Nanobody mutations against a GspF domain protein from Lentilactobacillus

The target is the type II secretion system protein GspF domain-containing protein from Lentilactobacillus, and the sequence shown may be one domain of it.

Target: MATQAEFFNTLANLLKSGFSLTAALKFMAETDNHLKKGVVQIMKSLETGSDFSRAVRPLIDTQAYYQLMIAETHGSLKMFYGS

Starting nanobody: EVQLVESGGGLVQPGGSLRLSCAASGRTFSDYNMAWFRQAPGQEREFVAGIRAIGGTPLYADSVRGRFTNSRDNSKNTLYLQMNSLRAEDTAVYYCAALSLFLGSRIRNPGYSDYWGQGTLVTVSS

The predicted pose of the binder on its target:
Amino acid sequence: MATQAEFFNTLANLLKSGFSLTAALKFMAETDNHLKKGVVQIMKSLETGSDFSRAVRPLIDTQAYYQLMIAETHGSLKMFYGS
Amino acid sequence: EVQLVESGGGLVQPGGSLRLSCAASGRTFSDYNMAWFRQAPGQEREFVAGIRAIGGTPLYADSVRGRFTNSRDNSKNTLYLQMNSLRAEDTAVYYCAALSLFLGSRIRNPGYSDYWGQGTLVTVSS
Repeated sequence: MATQAEFFNTLANLLKSGFSLTAALKFMAETDNHLKKGVVQIMKSLETGSDFSRAVRPLIDTQAYYQLMIAETHGSLKMFYGS
Repeated sequence: EVQLVESGGGLVQPGGSLRLSCAASGRTFSDYNMAWFRQAPGQEREFVAGIRAIGGTPLYADSVRGRFTNSRDNSKNTLYLQMNSLRAEDTAVYYCAALSLFLGSRIRNPGYSDYWGQGTLVTVSS
């Protein structure tokens, strides 16, 4: 999916550029593009204590969701979104 | 890598107060959900209080709600625990722990924390 791939690529690029994870998400939430509304919702979800997989659920397909849930259980989140 | 150092423990009478600090060094403190756990002799570590990386919402074990206040200052890389109305049952080694931003639902489970301090002893005794 274009939106799903663009989200993870943008996040990965910001992390490679030296952003902290929180700073990267905040930057994306403040950037006026088609990702903004989705990232604002992700940050609200994280604020209330959701795991990352549930927070990003609206932007990802079911297969990606289950892969993230498995990675969260085994501590392998970097492998999933580090392109 | 994050290093955590607790301070502020000591001996206090029942009903007294103590303020614990947890100083973090290393990588960005702002990317971690932070928690306090405690361990009395012969017991497993138990959750005391947490505070999330995003939004800073504090949460508490039922046994300390209304008596303890958890807070964080990201500009100083420091986590605080204000402990009021202390009781003998609060006697324990208190540990500061850091948990990935991604695992916020796990904040109460010590098995998911990535980094731990060495602990600070709190003794509540007459």

Every structure and every binding effect described here is a model's prediction, not a laboratory measurement.

The first candidate carries F102L, in CDR3 of the nanobody. The modelled interaction gets stronger, so this mutation is carried forward. F102 sits against L21, F52, L77 and Y81 of the target, and its backbone shares a hydrogen bond with the backbone of the target's F52. L102 keeps all of that. Nearby, the binder's R106 now rests against the target's E72, and the binder's Y112 against T73. Leucine is smaller than phenylalanine but still greasy, which probably explains why the hydrophobic contacts survive. The contacts at this position don't say why the prediction improves.

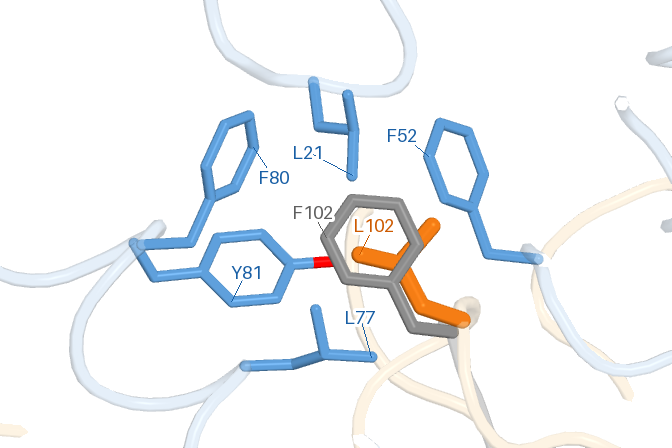
F102L in close-up, with the old side chain in gray, the new one in orange and the target's L21, F52, L77, F80 and Y81 in blue. In every panel, a dashed line is a polar contact in that particular model; the text counts only contacts that most of the models share.

Next comes R27Q, at the start of CDR1. Predicted binding stays about where it was, and the working design keeps R27. The arginine makes no steady contact with the target, and neither does the glutamine. The swap removes a positive charge and leaves a neutral polar side chain. With no partner on the target to lose, a flat result is unsurprising.

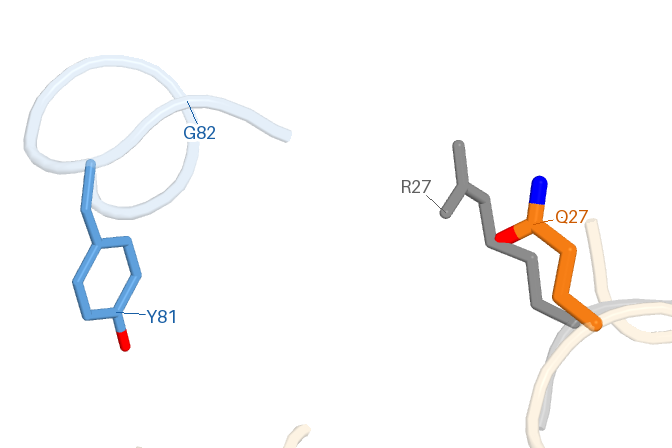
R27Q in close-up, with the target's Y81 and G82.

We stay in CDR1 for S30L. This one is also predicted to make no real difference, so S30 remains for now. What position 30 offers the target is a hydrogen bond from its backbone to T22, and that bond is there with serine and with leucine alike. The contact between the binder's Y112 and the target's T73 disappears, without a visible cost. The likely reason for the tie is that the bond comes from the backbone, so a change of side chain need not disturb it.

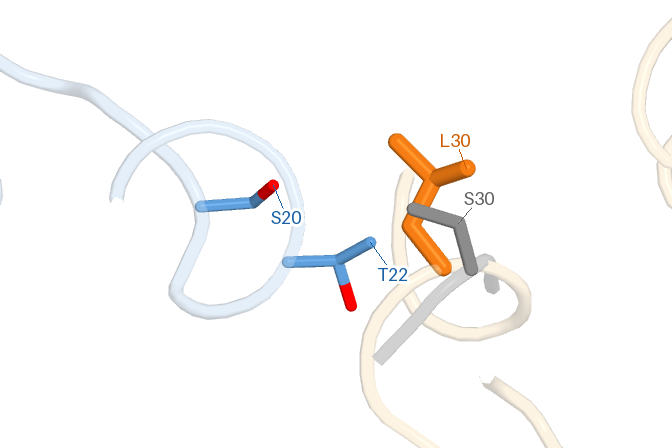
S30L in close-up, with the target's S20 and T22.

The following candidate has T57H, in CDR2. The modelled interaction neither gains nor loses, and T57 stays. The threonine only grazes the target's E47. The histidine reaches it properly, resting against it and forming a hydrogen bond. Meanwhile the binder's L101 loses its contact with the target's L46. One inference is that the polar gain and the hydrophobic loss roughly cancel.

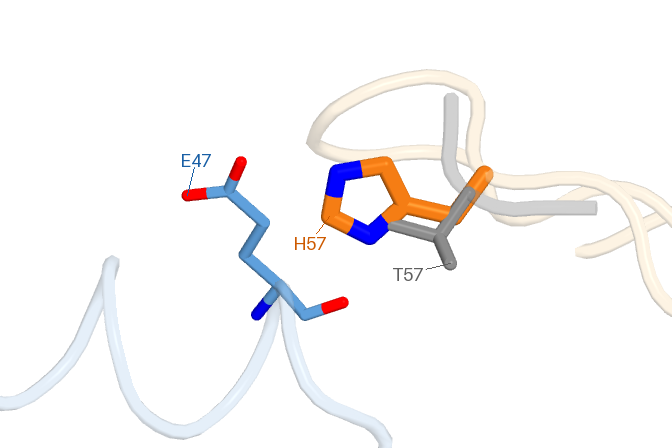
T57H in close-up, with the target's E47.

Now L103E, in CDR3. This mutation is predicted to impair binding severely, and it is dropped. In the working design L103 lies against E72 and L77 of the target. With glutamate there, the model can't settle on a dependable placement for the complex, so there are no new contacts worth reading. A plausible cause is charge: the mutation puts a negative side chain where the target already has one, E72, and gives up a greasy side chain beside L77.

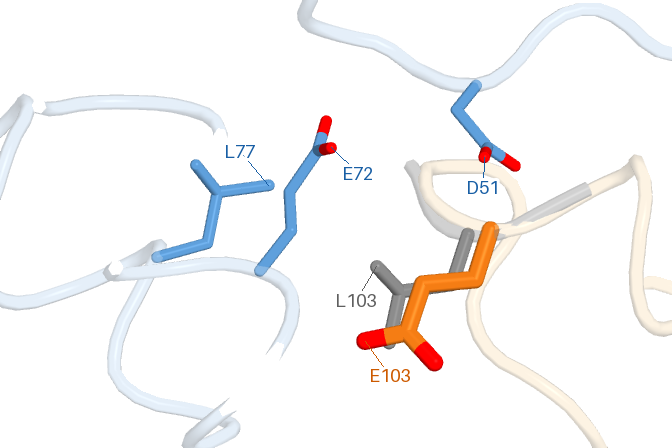
L103E in close-up, with the target's D51, E72 and L77.

Y115E is further along CDR3. Predicted binding doesn't move, and the working design is unchanged. Neither the tyrosine nor the glutamate has a steady contact with the target. Swapping a large aromatic for a negative charge is a drastic change, but it seems to matter little here, presumably because the position sits away from the interface.

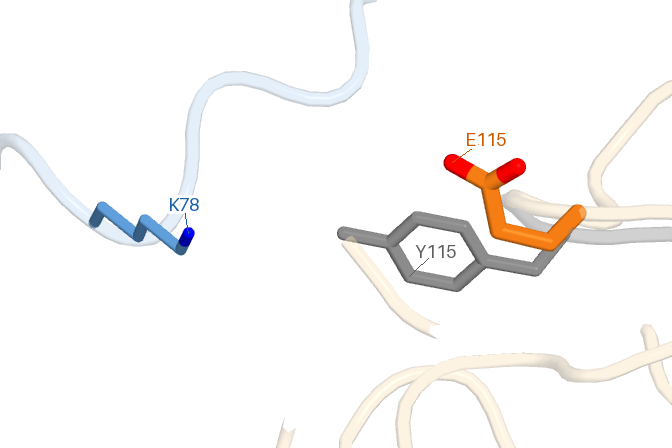
Y115E in close-up, with the target's K78.

The next candidate combines three mutations: S30L in CDR1, and L103R and S113Y in CDR3. Together they are predicted to improve binding, and all three enter the working design. The backbone of L30 keeps its hydrogen bond to T22. R103 trades the leucine's contacts with E72 and L77 for side-chain hydrogen bonds to the backbone of the target's E72 and T73. Y113, like S113, has no steady contact. Some neighbors let go: L102 leaves L21, R106 leaves E72, and Y112 leaves T73. A positive side chain beside the negative E72 is a reasonable explanation, and it fits the poor showing of glutamate at 103. Still, L103R hasn't been tried alone, so the credit belongs to the set. S30L by itself made no difference earlier.

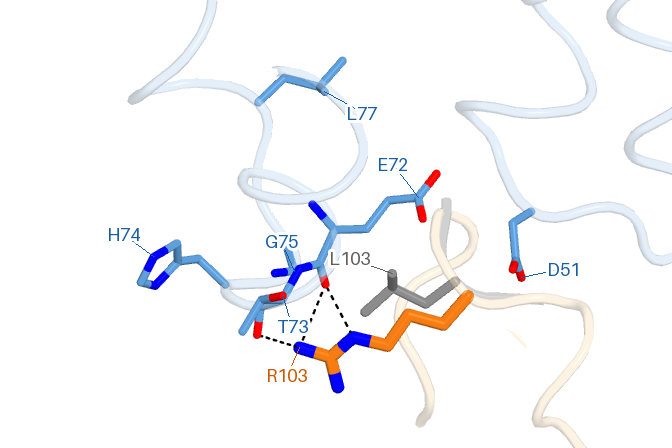
L103R in close-up, with the target's D51, E72, T73, H74, G75 and L77.

Back in CDR2, we try I54F. The modelled interaction gets weaker, and I54 is kept. The isoleucine nestles against M43, L46 and E47 of the target. The phenylalanine holds those three and adds T22 and L25, so on contacts alone it ought to look better. It doesn't, and the contact list can't tell us why. The larger aromatic ring may simply suit this spot less well than the compact isoleucine.

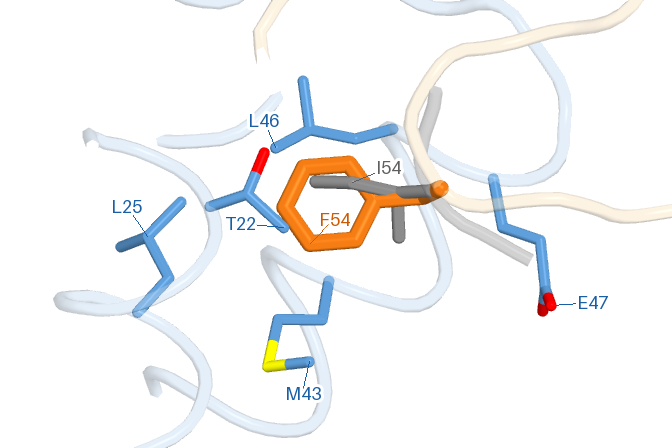
I54F in close-up, with the target's T22, L25, M43, L46 and E47.

Here is another triple: L30S, I54F and R103L. The first and third restore the starting residues at those positions, and the second is the mutation we have just seen. The modelled interaction becomes much weaker, and the working design stands. The backbone hydrogen bond at position 30 is gone, leaving S30 only just touching T22. F54 rests on M43, L46 and E47, the same partners as isoleucine. L103 leans on E72 but no longer has arginine's hydrogen bonds to the backbone of E72 and T73. L102 picks up L21 and Y81, which doesn't rescue the design. Losing the positive charge beside E72 may contribute. I54F alone was already unfavorable, but how the rest of the damage divides can't be read from this candidate.

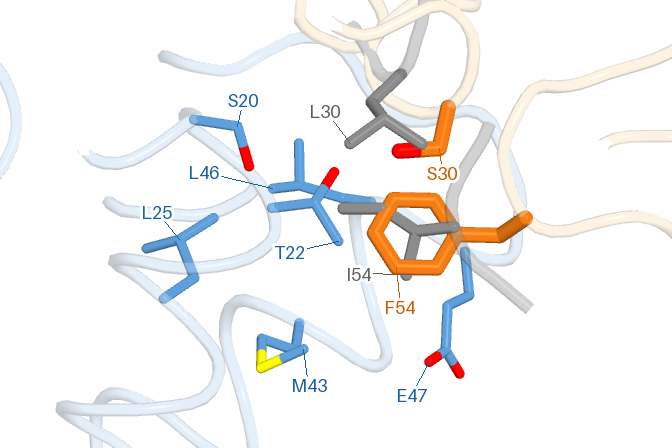
I54F and L30S in close-up, with the target's S20, T22, L25, M43, L46 and E47.

The next candidate touches all three CDRs, with D31G, G55T and G104Y. It is predicted to bind far less well, and none of it is kept. D31 is a busy residue: it lies against S20 and L21, its side chain hydrogen-bonds to the backbone of L21 and T22, and it also bonds to T22's side chain. G55 barely reaches E47, and the backbone of G104 hydrogen-bonds to the target's D51. With the three changes in place, the model offers no reliable arrangement. Glycine has no side chain with which to replace the aspartate's hydrogen bonds, so D31G is a natural suspect, but the three mutations are not separated.

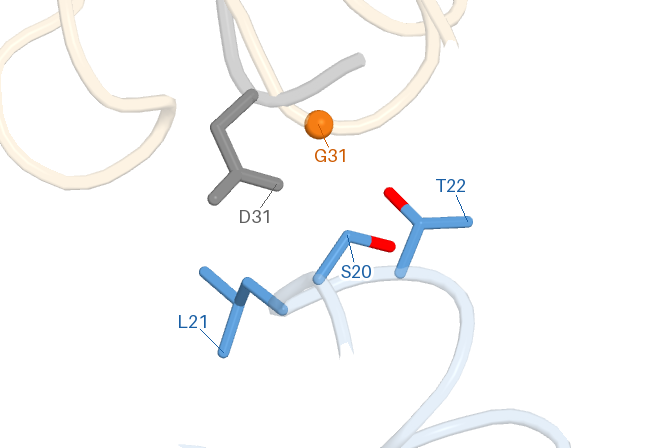
D31G in close-up, with the target's S20, L21 and T22.

S100D follows, early in CDR3. This mutation is predicted to impair binding, and S100 stays. The serine rests against G75 in a target loop, and its side chain hydrogen-bonds to that residue's backbone. The aspartate loses both contacts and only brushes K78, while L102 regains L21. Aspartate and lysine carry opposite charges, but so slight a contact probably doesn't make up for the hydrogen bond that was lost.

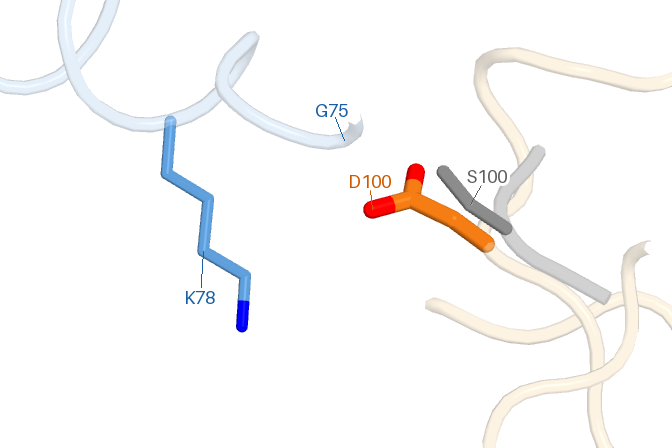
S100D in close-up, with the target's G75 and K78.

One residue further on is L101F. The modelled interaction gets much weaker, and L101 remains. The leucine sits on the target's L21. The phenylalanine covers more ground, reaching L21, T22, L25 and L46, and around it I54 gains T22 and L102 gains L21. So a clear setback arrives with a longer list of contacts, and that list doesn't explain it. The added bulk of the aromatic ring may cost more than its contacts return, as it may at position 54.

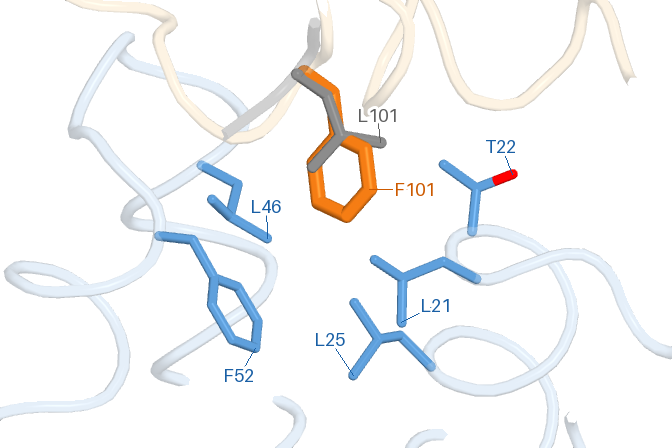
L101F in close-up, with the target's L21, T22, L25, L46 and F52.

Now S105W, also in CDR3. It is predicted to weaken binding greatly, and the serine is retained. S105 shares a backbone-to-backbone hydrogen bond with G49, and both its backbone and its side chain bond to D51. Tryptophan gives up all of these. It lies on L46 and F52 instead and hydrogen-bonds to Y81, and the whole nanobody shifts on the target. R52 finds new hydrogen bonds to the backbone of L46, G49 and S50, but D31 loses its contact with L21 and its bonds to T22. A likely reading is that so large a side chain can't fit where a small polar one did.

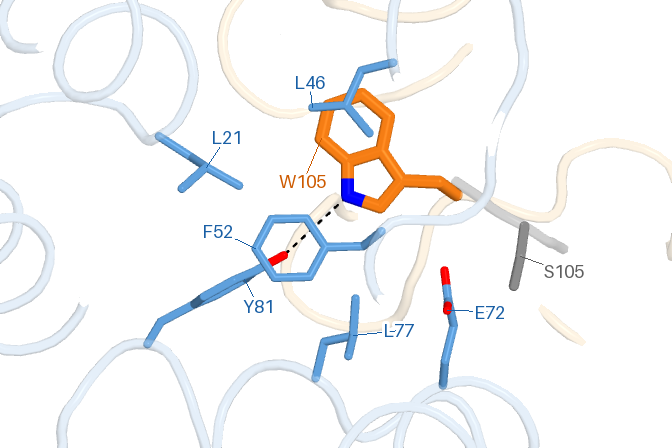
S105W in close-up, the old binder laid onto the new pose, with the target's L21, L46, F52, E72, L77 and Y81.

R52K, in CDR2, looks like a mild swap, since both side chains are positive. The modelled interaction nevertheless weakens sharply, and R52 stays. The arginine lies across T48 and G49. The lysine keeps G49 and adds side-chain hydrogen bonds to the backbone of E47 and T48. Again the contacts on paper look no poorer, so they leave the result unexplained. All we can infer is that positive charge alone is not enough at this position.

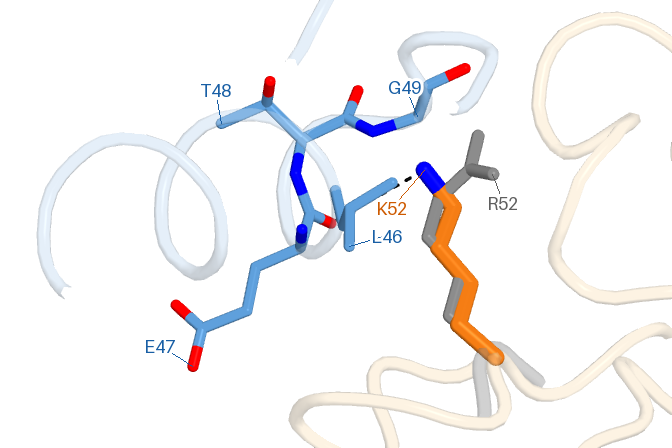
R52K in close-up, with the target's L46, E47, T48 and G49.

We return to position 27 in CDR1, this time with R27I. It is predicted to improve binding, and I27 joins the working design. The contacts are silent here: neither the arginine nor the isoleucine touches the target steadily. Glutamine also removed the charge and changed nothing, though in an earlier background, so losing the charge doesn't look like a sufficient explanation. Isoleucine's greasy character may help indirectly, but that is a guess.

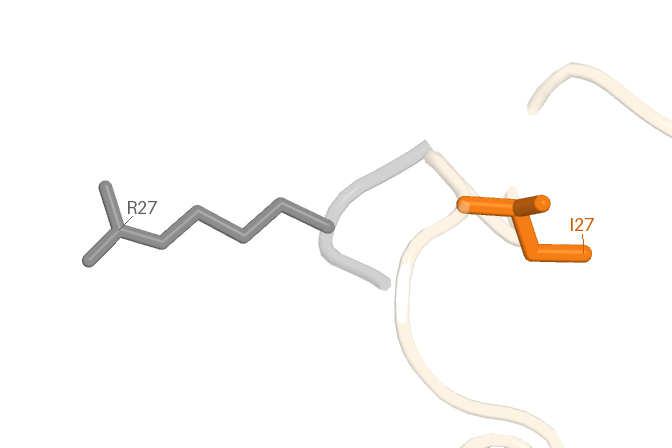
R27I in close-up, the old binder laid onto the new pose, with no target residue close enough to be drawn.

T57H gets a second hearing, now in the updated background. Predicted binding again holds level, and T57 stays. The histidine rests against E47 where the threonine only grazes it, but this time there is no hydrogen bond. A closer approach to E47 seems to be worth little at this position.

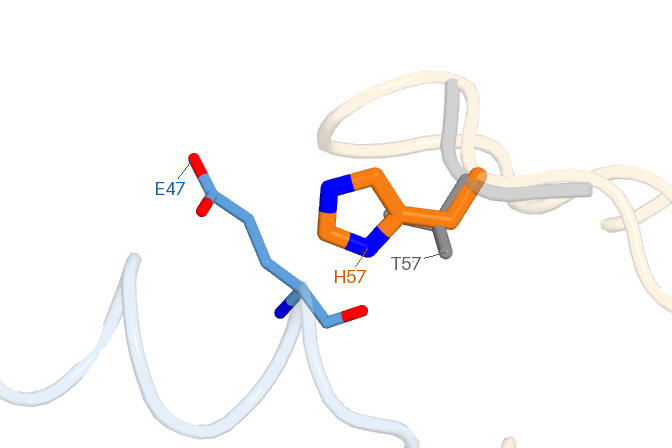
T57H in close-up, with the target's E47.

G111R is in the later part of CDR3. It leaves the modelled interaction essentially as it was, and G111 is kept. Glycine has no steady contact with the target, and the long, positive arginine finds none either. Without a partner, the added charge has little to act on.

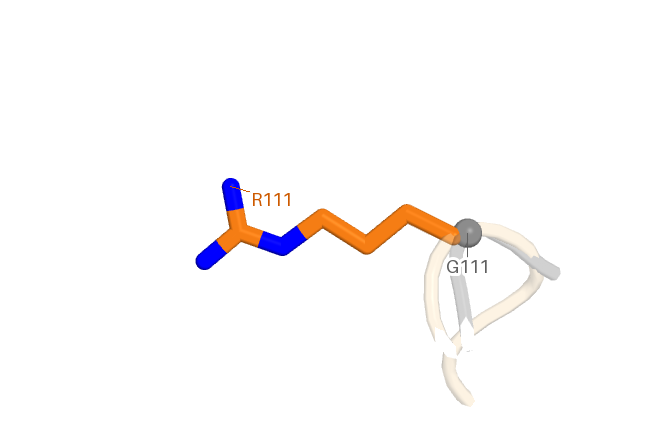
G111R in close-up, with no target residue close enough to be drawn.

The overall best is therefore the design carrying R27I, S30L, F102L, L103R and S113Y. It is predicted to bind far better than the starting nanobody, and the model is confident of its interface.

Final design: EVQLVESGGGLVQPGGSLRLSCAASGITFLDYNMAWFRQAPGQEREFVAGIRAIGGTPLYADSVRGRFTNSRDNSKNTLYLQMNSLRAEDTAVYYCAALSLLRGSRIRNPGYYDYWGQGTLVTVSS

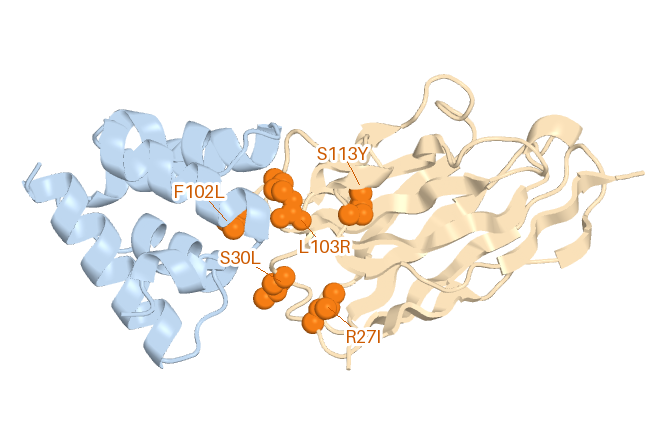
The whole final complex, with the target in pale blue, the binder in pale orange and the side chains that differ from the start as orange spheres.

So what does this target want from a binder, as far as the predictions go? CDR3 carries much of the interface. They favor leucine at 101 and 102, set against the target's hydrophobic residues, with phenylalanine the poorer choice at both. At 100 and 105 they favor a small polar serine, which can hydrogen-bond to the G75 backbone and to D51 respectively. Aspartate at 100 and tryptophan at 105 both lose those bonds. Near E72, position 103 should avoid a negative charge. Arginine looks promising there, though its benefit was only seen in company.

In CDR2, the predictions favor isoleucine over phenylalanine at 54, and arginine over lysine at 52. In CDR1, D31 makes many hydrogen bonds and is worth keeping, although its loss was never tested alone. Position 30 contributes through its backbone and accepts serine or leucine. Isoleucine at 27 helps for reasons the contacts don't show.

Positions 57, 111 and 115 tolerated what was tried, so they offer freedom more than gain. Finally, be wary of counting contacts: at 52, 54 and 101, substitutes that kept or added contacts were still predicted to bind less well.